The target is an archaeal RNA 2',3'-cyclic phosphodiesterase: MRLFVAVELPGKIRRRLGEAAKDLPENGLKKVESGKMHISLKFLGEVGEGELDRLIKSLGNVEFFPFFVEVEGVGAFPSREYVRVIWAGTKSRGLDELAEKVEKALGGLFSRENRAFSGHVTLARVRKKSDFSGFFGKYDMEKFGKLQVNKFMLMKSVLQRGGSEYSVVAEFPAKST

The starting design is a 63-residue minibinder: MKLSKELREALIEASAAIITEREIALSPTDDYEKLYPENIEYLEQLTDDDLLDFVDKVVIRGQ

The two are predicted to dock like this:
């Protein structure tokens, strides 16, 4: 099964991101449905069912207190000149720390990500080279909202004809304050 | 500058492999078998000049 670790977005933020994504063209890219938008912490790839209990136990050892995330601004991968992915940015020391704790908890099971964590929300995947400078100019300083993170999830992804379908495998709550 | 057909194909294939690996780390909901052909298709649409610029800035320099 294909698994990843993520933080859920509130419906209010998903709706604001979905409204912003309406300014992207309908052709030449595939928009993420607003109901599927999330903040990814780590991609795990293909994980055997025999490893699932060990994975859940390792993630259950991650301890964190609730923290806030600001969802703001937009960007591109690999660059604004050569856009393959359009994303909304995040600002949160707590999110950076949680991502690091997840990396450490899984260090015995999965390869460590070599690049510094940069929290984001994928909005669209671009299929052909296009100029998105107008979109970036409009939303570069946009604030999409603030969320409190009280849990993270282990998610399952299944590729289907109409796109990926997601289901929650496990939830991992923050510690009580 | 124009690239030979063979050199253009080699640059596209190598670049697609590299950016697909980087893209998987960014977007954990897809895999190599889906993303690699999409990156090939994207790079095939570039002019020779844009492809060389992509290789220099994105693949080599990581910008």
């Amino acid at each position: 099964m294909r698994l990843f670790v993520a933080v859920e977005l509130p419906g209010k933020i998903r709706r604001r991101l979905g409204e912003a994504a309406k300014d992207l063209p309908e052709n030449g890219l595939k928009k993420v449905e607003s109901g599927k938008m999330h903040i990814s912490l780590k991609f795990l790839g293909e994980v055997g069912e025999g490893e699932l209990d060990r994975l859940i136990k390792s993630l259950g050892n991650v301890e964190f207190f609730p923290f806030f995330v600001e969802v703001e601004g937009v960007g591109a991968f690999p660059s604004r000149e050569y856009v393959r992915v359009i994303w909304a940015g995040t600002k949160s020391r707590g999110l950076d720390e949680l991502a690091e704790k997840v990396e450490k908890a899984l260090g015995g099971l999965f390869s460590r990500e070599n690049r510094a964590f940069s929290g984001h929300v994928t909005l669209a995947r671009v299929r052909k080279k296009s100029d998105f400078s107008g979109f970036f100019g409009k939303y570069d300083m946009e604030k999409f909202g603030k969320l409190q993170v009280n849990k993270f999830m282990l998610m399952k992804s299944v590729l289907q004809r109409g796109g990926s379908e997601y289901s929650v495998v496990a939830e991992f709550p923050a510690k009580s304050t | 500058m124009k690239l030979s057909k063979e050199l253009r194909e080699a640059l596209i294939e190598a670049s697609a492999a590299i950016i697909t690996e980087r893209e998987i780390a960014l977007s954990p909901t897809d895999d190599y078998e889906k993303l690699y052909p999409e990156n090939i298709e994207y790079l095939e649409q570039l002019t020779d000049d844009d492809l060389l610029d992509f290789v220099d800035k994105v693949v080599i320099r990581g910008q």

Its first helix lies against target F77 and V85, with binder E23 forming salt bridges to target R84 and R125. The following loop reaches target F43, the second helix runs past target R84 and K128, and the third rests on target P78 and Y82. All structures and binding effects here are computed from modelled interfaces, not measured. Each step makes replacements in the parent, the best design so far.

## Step 1: positions 42 and 63

What do Y42→E and Q63→E do? Binder Y42 hydrogen-bonds to the backbone of target V83 and packs against V83, R84, K128 and K129. Binder Q63 only grazes target P78 and S79.

Prediction: The variant is a poorer predicted binder, so the parent stays. E42 pairs with target K129 and touches Y82, E63 remains marginal, and the pose shifts. A salt bridge may be a poor trade for tyrosine's packing and hydrogen bond.

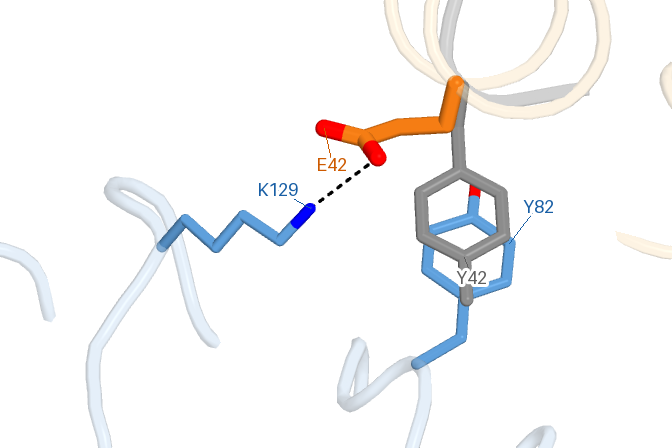
Y42→E near target Y82 and K129, with the parent laid onto the new pose; old side chains are gray, new ones orange and target residues blue. Here and below, any dashes link polar atoms that lie close in one sampled model; only those that persist from model to model count as bonds in the text.

## Step 2: positions 24 and 27

How does the design fare with I24→L and S27→F? Binder I24 packs against target F43, and binder S27 hydrogen-bonds to target R125.

Prediction: The modelled interface improves, and both replacements are carried forward. F27 nestles against target F77, V85, W87 and H120 while its backbone bonds to R125. L24 hardly reaches F43. Covering this largely aromatic patch is the likelier benefit, though neither replacement is tried alone.

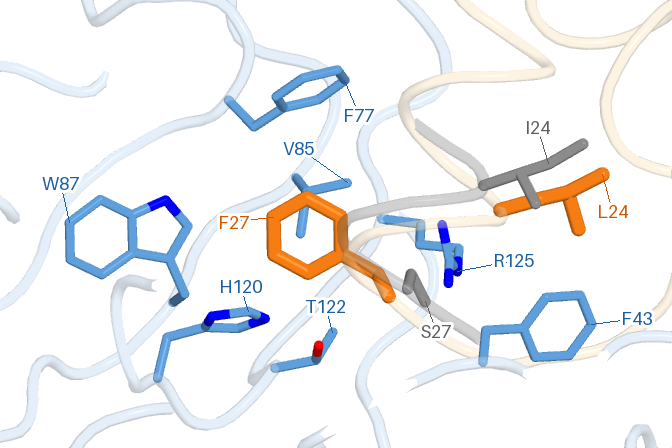
S27→F and I24→L with target F43, F77, V85, W87 and H120.

## Step 3: position 26

Does L26→I matter? Binder L26 packs against target F77 and R115, and its backbone hydrogen-bonds to target H120.

Prediction: Modelled binding is essentially unchanged, and the parent stays. I26 keeps the F77 contact and the backbone bond, suggesting that the lost R115 contact contributes little.

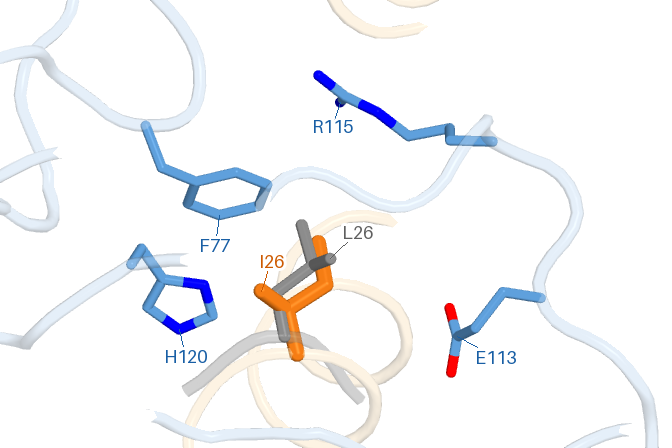
L26→I beside target F77, R115 and H120.

## Step 4: positions 26 and 45

What about L26→K with Q45→Y? Binder L26 touches target F77, R115 and H120, while binder Q45 leans on target K128.

Prediction: The variant is about as likely to bind, by the model, and is not kept. Y45 still touches target K128, and K26 retains only the backbone bond to H120. That bond needs no particular side chain, which may explain the tolerance.

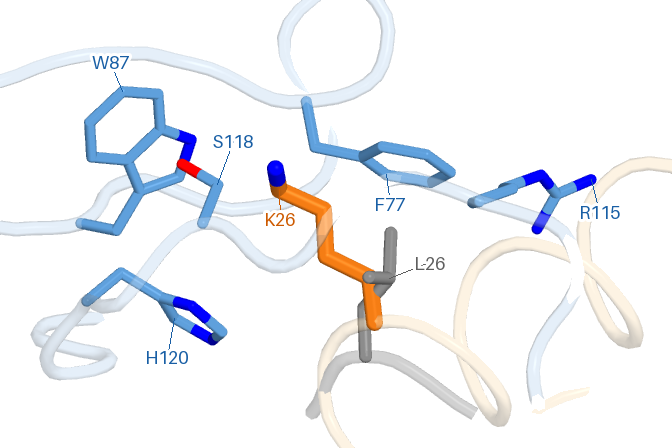
L26→K near target F77, W87, R115 and H120.

## Step 5: position 39

What follows from N39→W? Binder N39, in the second helix, hydrogen-bonds to target R84 and packs against it.

Prediction: This replacement is predicted to improve binding and joins the parent. W39 gives up the hydrogen bond but packs against both target P78 and R84. A broad indole ring suits proline and arginine surfaces, and probably covers them better than a small amide does.

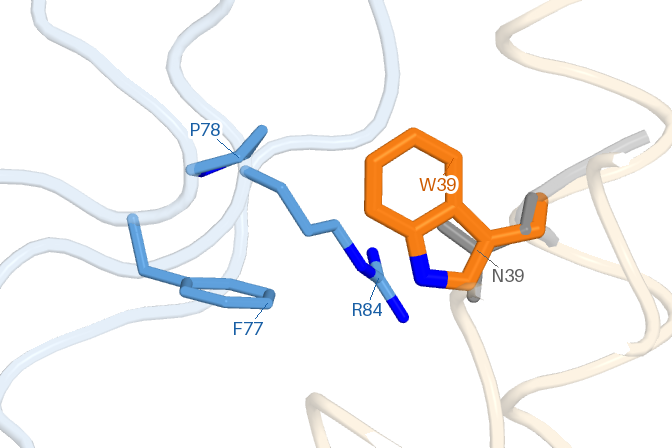
N39→W with target F77, P78 and R84.

## Step 6: positions 27 and 32

What happens with F27→L and Y32→S? Binder F27 lies against target F77, V85, W87 and H120, with a backbone bond to R125. Binder Y32 packs against target R2.

Prediction: The modelled interface holds roughly steady, and the parent stays. L27 loses the backbone bond but reaches the same patch, while S32 only brushes target F43. Leucine apparently supplies enough nonpolar surface in this setting.

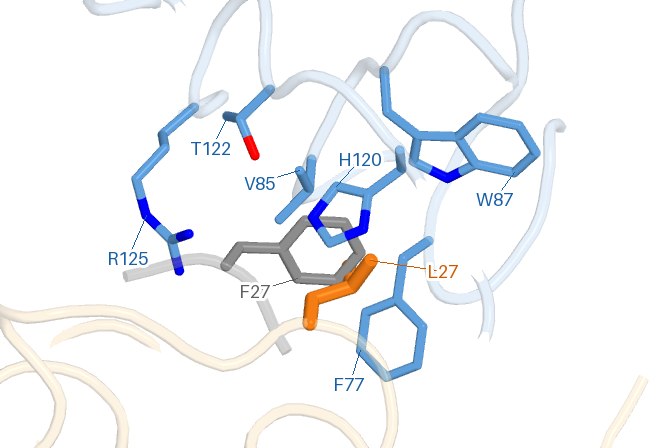
F27→L among target F77, V85, W87 and H120.

## Step 7: positions 19 and 42

What is the effect of I19→L and Y42→V? Binder I19 rests on target F77. Binder Y42 bonds to the backbone of target V83 and packs against V83, R127, K128 and K129.

Prediction: The variant is a much poorer predicted binder and is dropped. The pose shifts, L19 scarcely meets target F77, and V42 has no lasting contact. Valine lacks tyrosine's reach and hydroxyl, a plausible cause, although position 19 may share the blame.

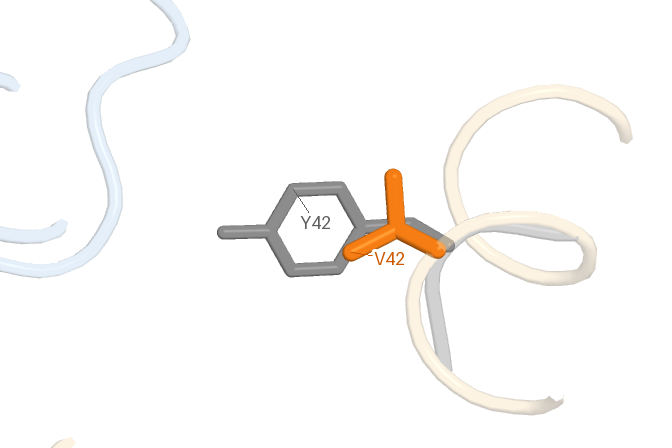
Y42→V with the parent laid onto the new pose and no target residue close enough to draw.

## Step 8: positions 46 and 50

How do L46→R and D50→N fare? Binder L46 packs against target K129. Binder D50 forms a salt bridge with that lysine and a backbone hydrogen bond to target Y82.

Prediction: The pair is predicted to impair binding, so the parent stays. Neither new residue keeps a steady hold on the target, and the pose moves. Adding a positive charge while removing a negative one may be unfavorable beside K129.

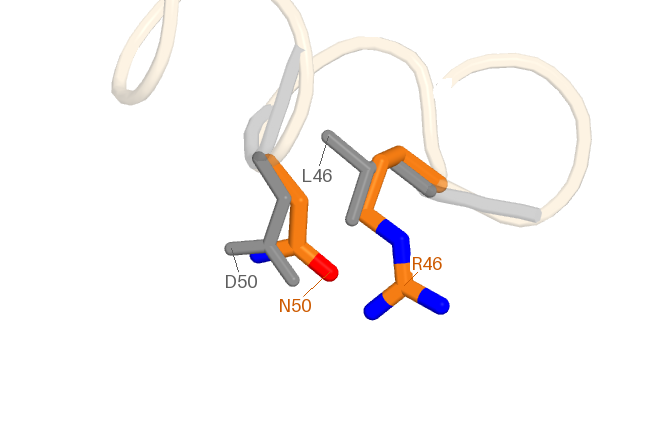
D50→N and L46→R with the parent laid onto the new pose and no target residue near enough to show.

## Step 9: positions 24 and 35

What comes of L24→K and L35→I? Binder L24 packs against target F43, and binder L35 against target R125.

Prediction: This variant is a better predicted binder and becomes the parent. K24 still touches target F43, perhaps through its hydrocarbon stem, while I35 only skims R84 and R125. These contacts do not explain the gain.

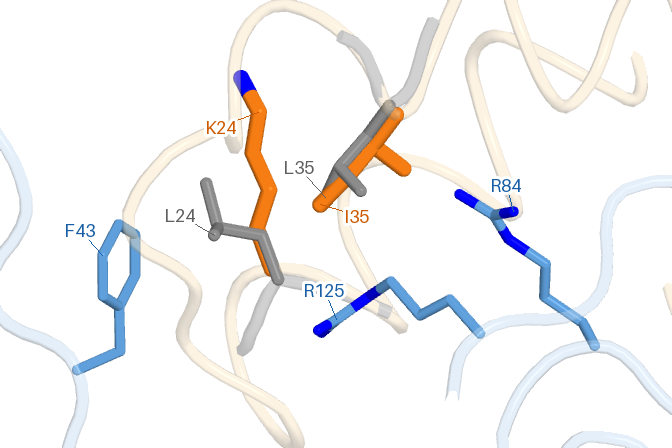
L35→I and L24→K with target F43, R84 and R125.

## Step 10: positions 27 and 38

What if F27→L comes with E38→I? Binder F27 covers target F77, V85, W87 and H120 and bonds to R125 through its backbone. Binder E38 forms salt bridges with target R84 and R127.

Prediction: The modelled interface deteriorates sharply, and the parent stays. L27 loses target W87 and the backbone bond, and I38 touches both arginines without balancing their charge. Since F27→L is tolerated in step 6, the lost salt bridges are the stronger suspect, though the parents differ.

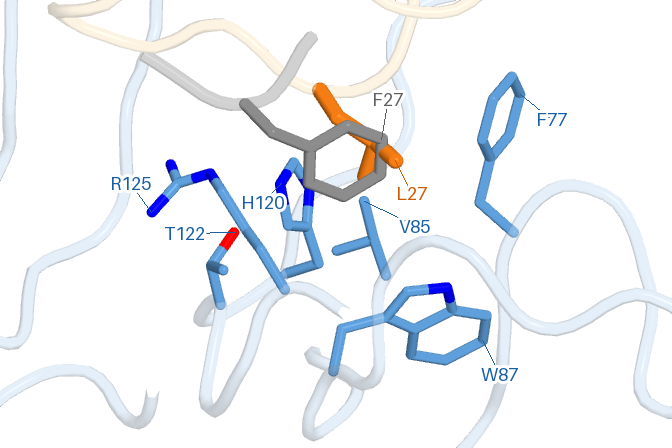
F27→L beside target F77, V85, W87, H120 and R125.

## Step 11: positions 30 and 50

Do D30→V and D50→M make a difference? Binder D30 pairs with target K36, and both touches and backbone-bonds to S164. The backbone of binder D50 bonds to target Y82.

Prediction: Expected binding stays about level, so neither is kept. V30 packs against target S157, S164 and Y166 and makes a backbone bond to R2, possibly offsetting the lost salt bridge. M50 preserves the bond to Y82.

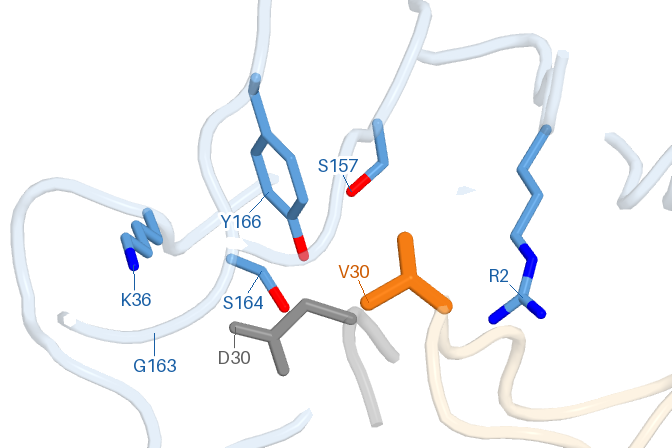
D30→V near target R2, K36, S157, S164 and Y166.

## Step 12: positions 41 and 42

Where do E41→Q and Y42→E lead? Binder E41 only brushes target R127, while binder Y42 bonds to the backbone of target V83 and packs against V83, K128 and K129.

Prediction: The variant is far less likely to bind, by the model, and is set aside. It has no reliable pose from which to read contacts. Losing the well-embedded tyrosine seems more consequential than changing the peripheral glutamate.

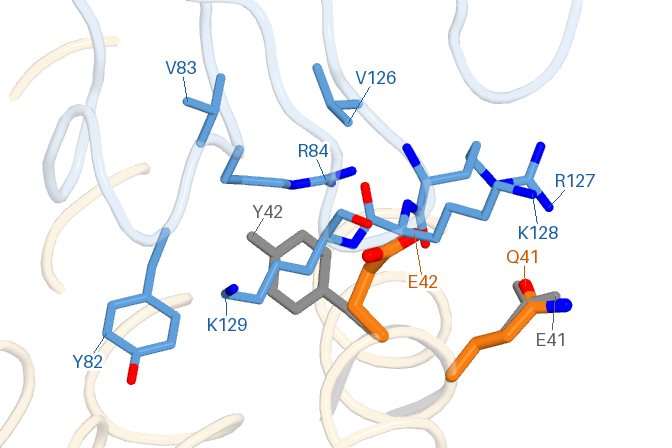
Y42→E and E41→Q laid onto the parent's pose, near target V83, R127, K128 and K129.

## Step 13: positions 23 and 50

What do E23→Y and D50→F bring? Binder E23 forms salt bridges with target R84 and R125 and packs against F77, R84 and V85. Binder D50 has its backbone bond to target Y82.

Prediction: Together they are predicted to impair binding severely, and the parent stays. Y23 touches target F77 and V85 and hydrogen-bonds to R125, but the salt bridges vanish. F50 keeps its bond and adds K129 packing. Position 50 accepts methionine in step 11, so the missing charge at 23 is the likelier cause.

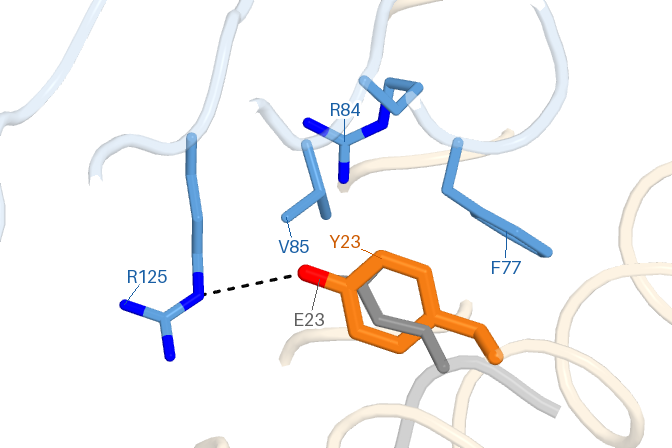
E23→Y with target F77, R84, V85 and R125.

## Step 14: positions 26 and 42

How does the interface respond to L26→F and Y42→R? Binder L26 touches target F77 and backbone-bonds to H120. Binder Y42 sits against target V83, K128 and K129, bonding to the V83 backbone.

Prediction: The result is a far poorer predicted binder and is not kept. F26 gains contacts with target W87, H120 and T122. R42 bonds to the backbones of target V83 and V126, but leaves the lysines and lies close to positively charged R84. That repulsion and lost packing may outweigh the additions.

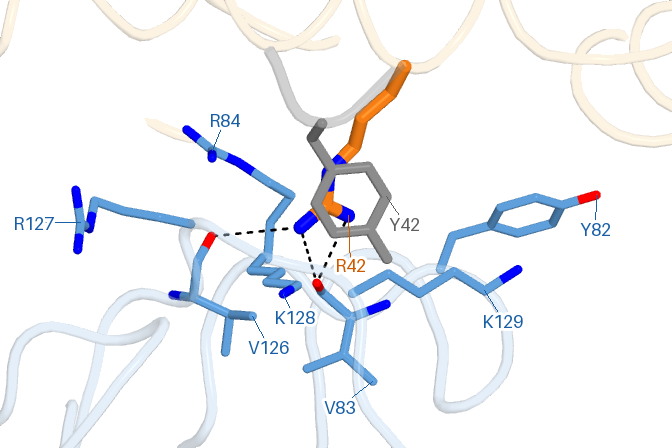
Y42→R near target V83, R84, V126, K128 and K129.

## Step 15: positions 42 and 45

What results from Y42→L and Q45→I? Binder Y42 holds the backbone of target V83 and packs against V83, K128 and K129, whereas binder Q45 just grazes target R127 and K128.

Prediction: The modelled interface deteriorates greatly, and the parent stays. The variant cannot be placed with confidence. Position 45 accepts tyrosine in step 4, which hints that the trouble is at 42, where leucine offers neither a ring nor a hydroxyl.

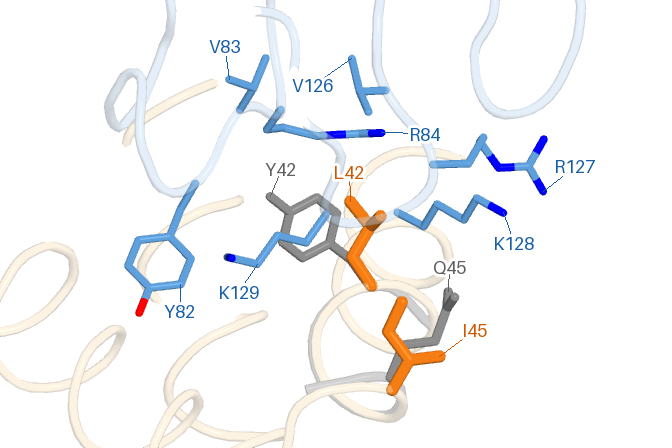
Y42→L and Q45→I laid onto the parent's pose, beside target V83, R127, K128 and K129.

## Step 16: positions 23 and 27

What happens under E23→Q and F27→W? Binder E23 pairs with target R84 and R125 and packs against F77, R84 and V85. Binder F27 occupies the patch around target W87, its backbone bonded to R125.

Prediction: By the model, binding becomes much less likely, so the parent stays. W27 keeps the patch and hydrogen-bonds to target H120 and T122 instead of R125, while Q23 retains only F77. As in step 13, losing the charge at 23 may be decisive, though tryptophan's bulk could contribute.

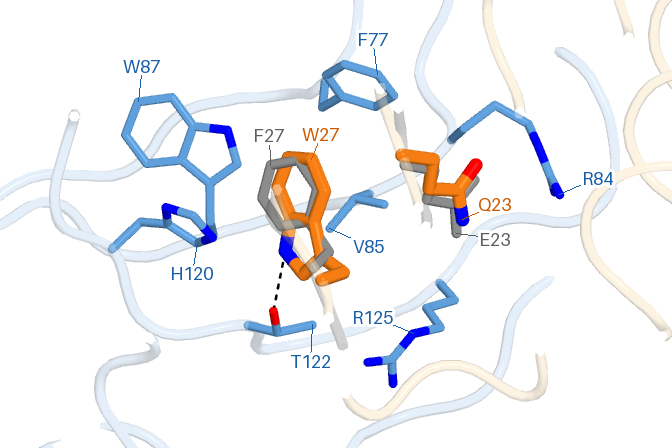
F27→W and E23→Q with target F77, R84, W87, H120, T122 and R125.

## Step 17: positions 19 and 54

How do I19→V and F54→K play out? Binder I19 packs against target F77, and binder F54 against target Y82.

Prediction: They are predicted to impair binding greatly and are dropped. The pose shifts, leaving V19 barely reaching target F77 and K54 only brushing S79. Both nonpolar contacts fade together, so either could be responsible.

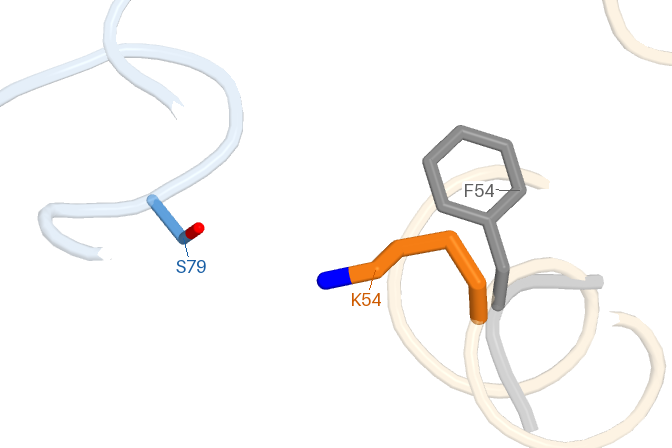
F54→K near target S79, with the parent laid onto the new pose.

## What this target wants

The best design comes from step 9 and carries I24→K, S27→F, L35→I and N39→W. It is a far better predicted binder than the start, with a confidently modelled interface.

Its sequence is: MKLSKELREALIEASAAIITEREKALFPTDDYEKIYPEWIEYLEQLTDDDLLDFVDKVVIRGQ

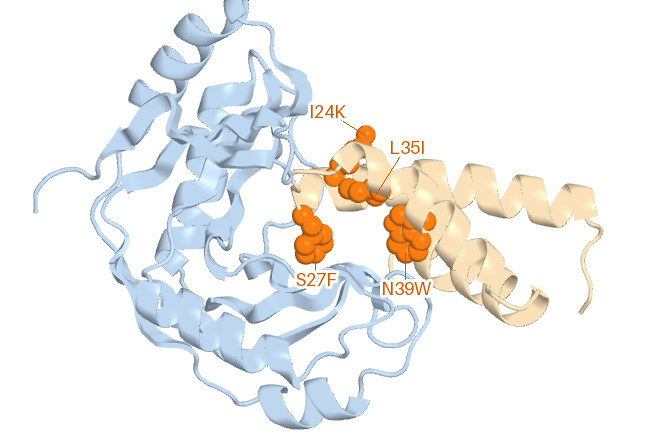
The final complex, with the target pale blue, the binder pale orange and side chains that differ from the start as orange spheres.

The predictions favor a sizeable nonpolar side chain at binder position 27, best supported for phenylalanine, against target F77, V85, W87 and H120. They favor tryptophan at 39 over target P78 and R84, and tyrosine at 42, bonded to the target V83 backbone and packed against K128 and K129. Glutamates at 23 and 38 suit target R84, R125 and R127, while binder I19, L46 and F54 appear worth keeping for their packing on target F77, K129 and Y82.

Binder positions 26, 30, 45 and 50 each tolerate some substitutions. The predictions argue against replacing Y42, neutralizing E23 or E38, or placing arginine at 42 or 46 beside the target's positive charges. Apart from N39→W, these preferences rest on paired replacements, so each residue's share remains an inference.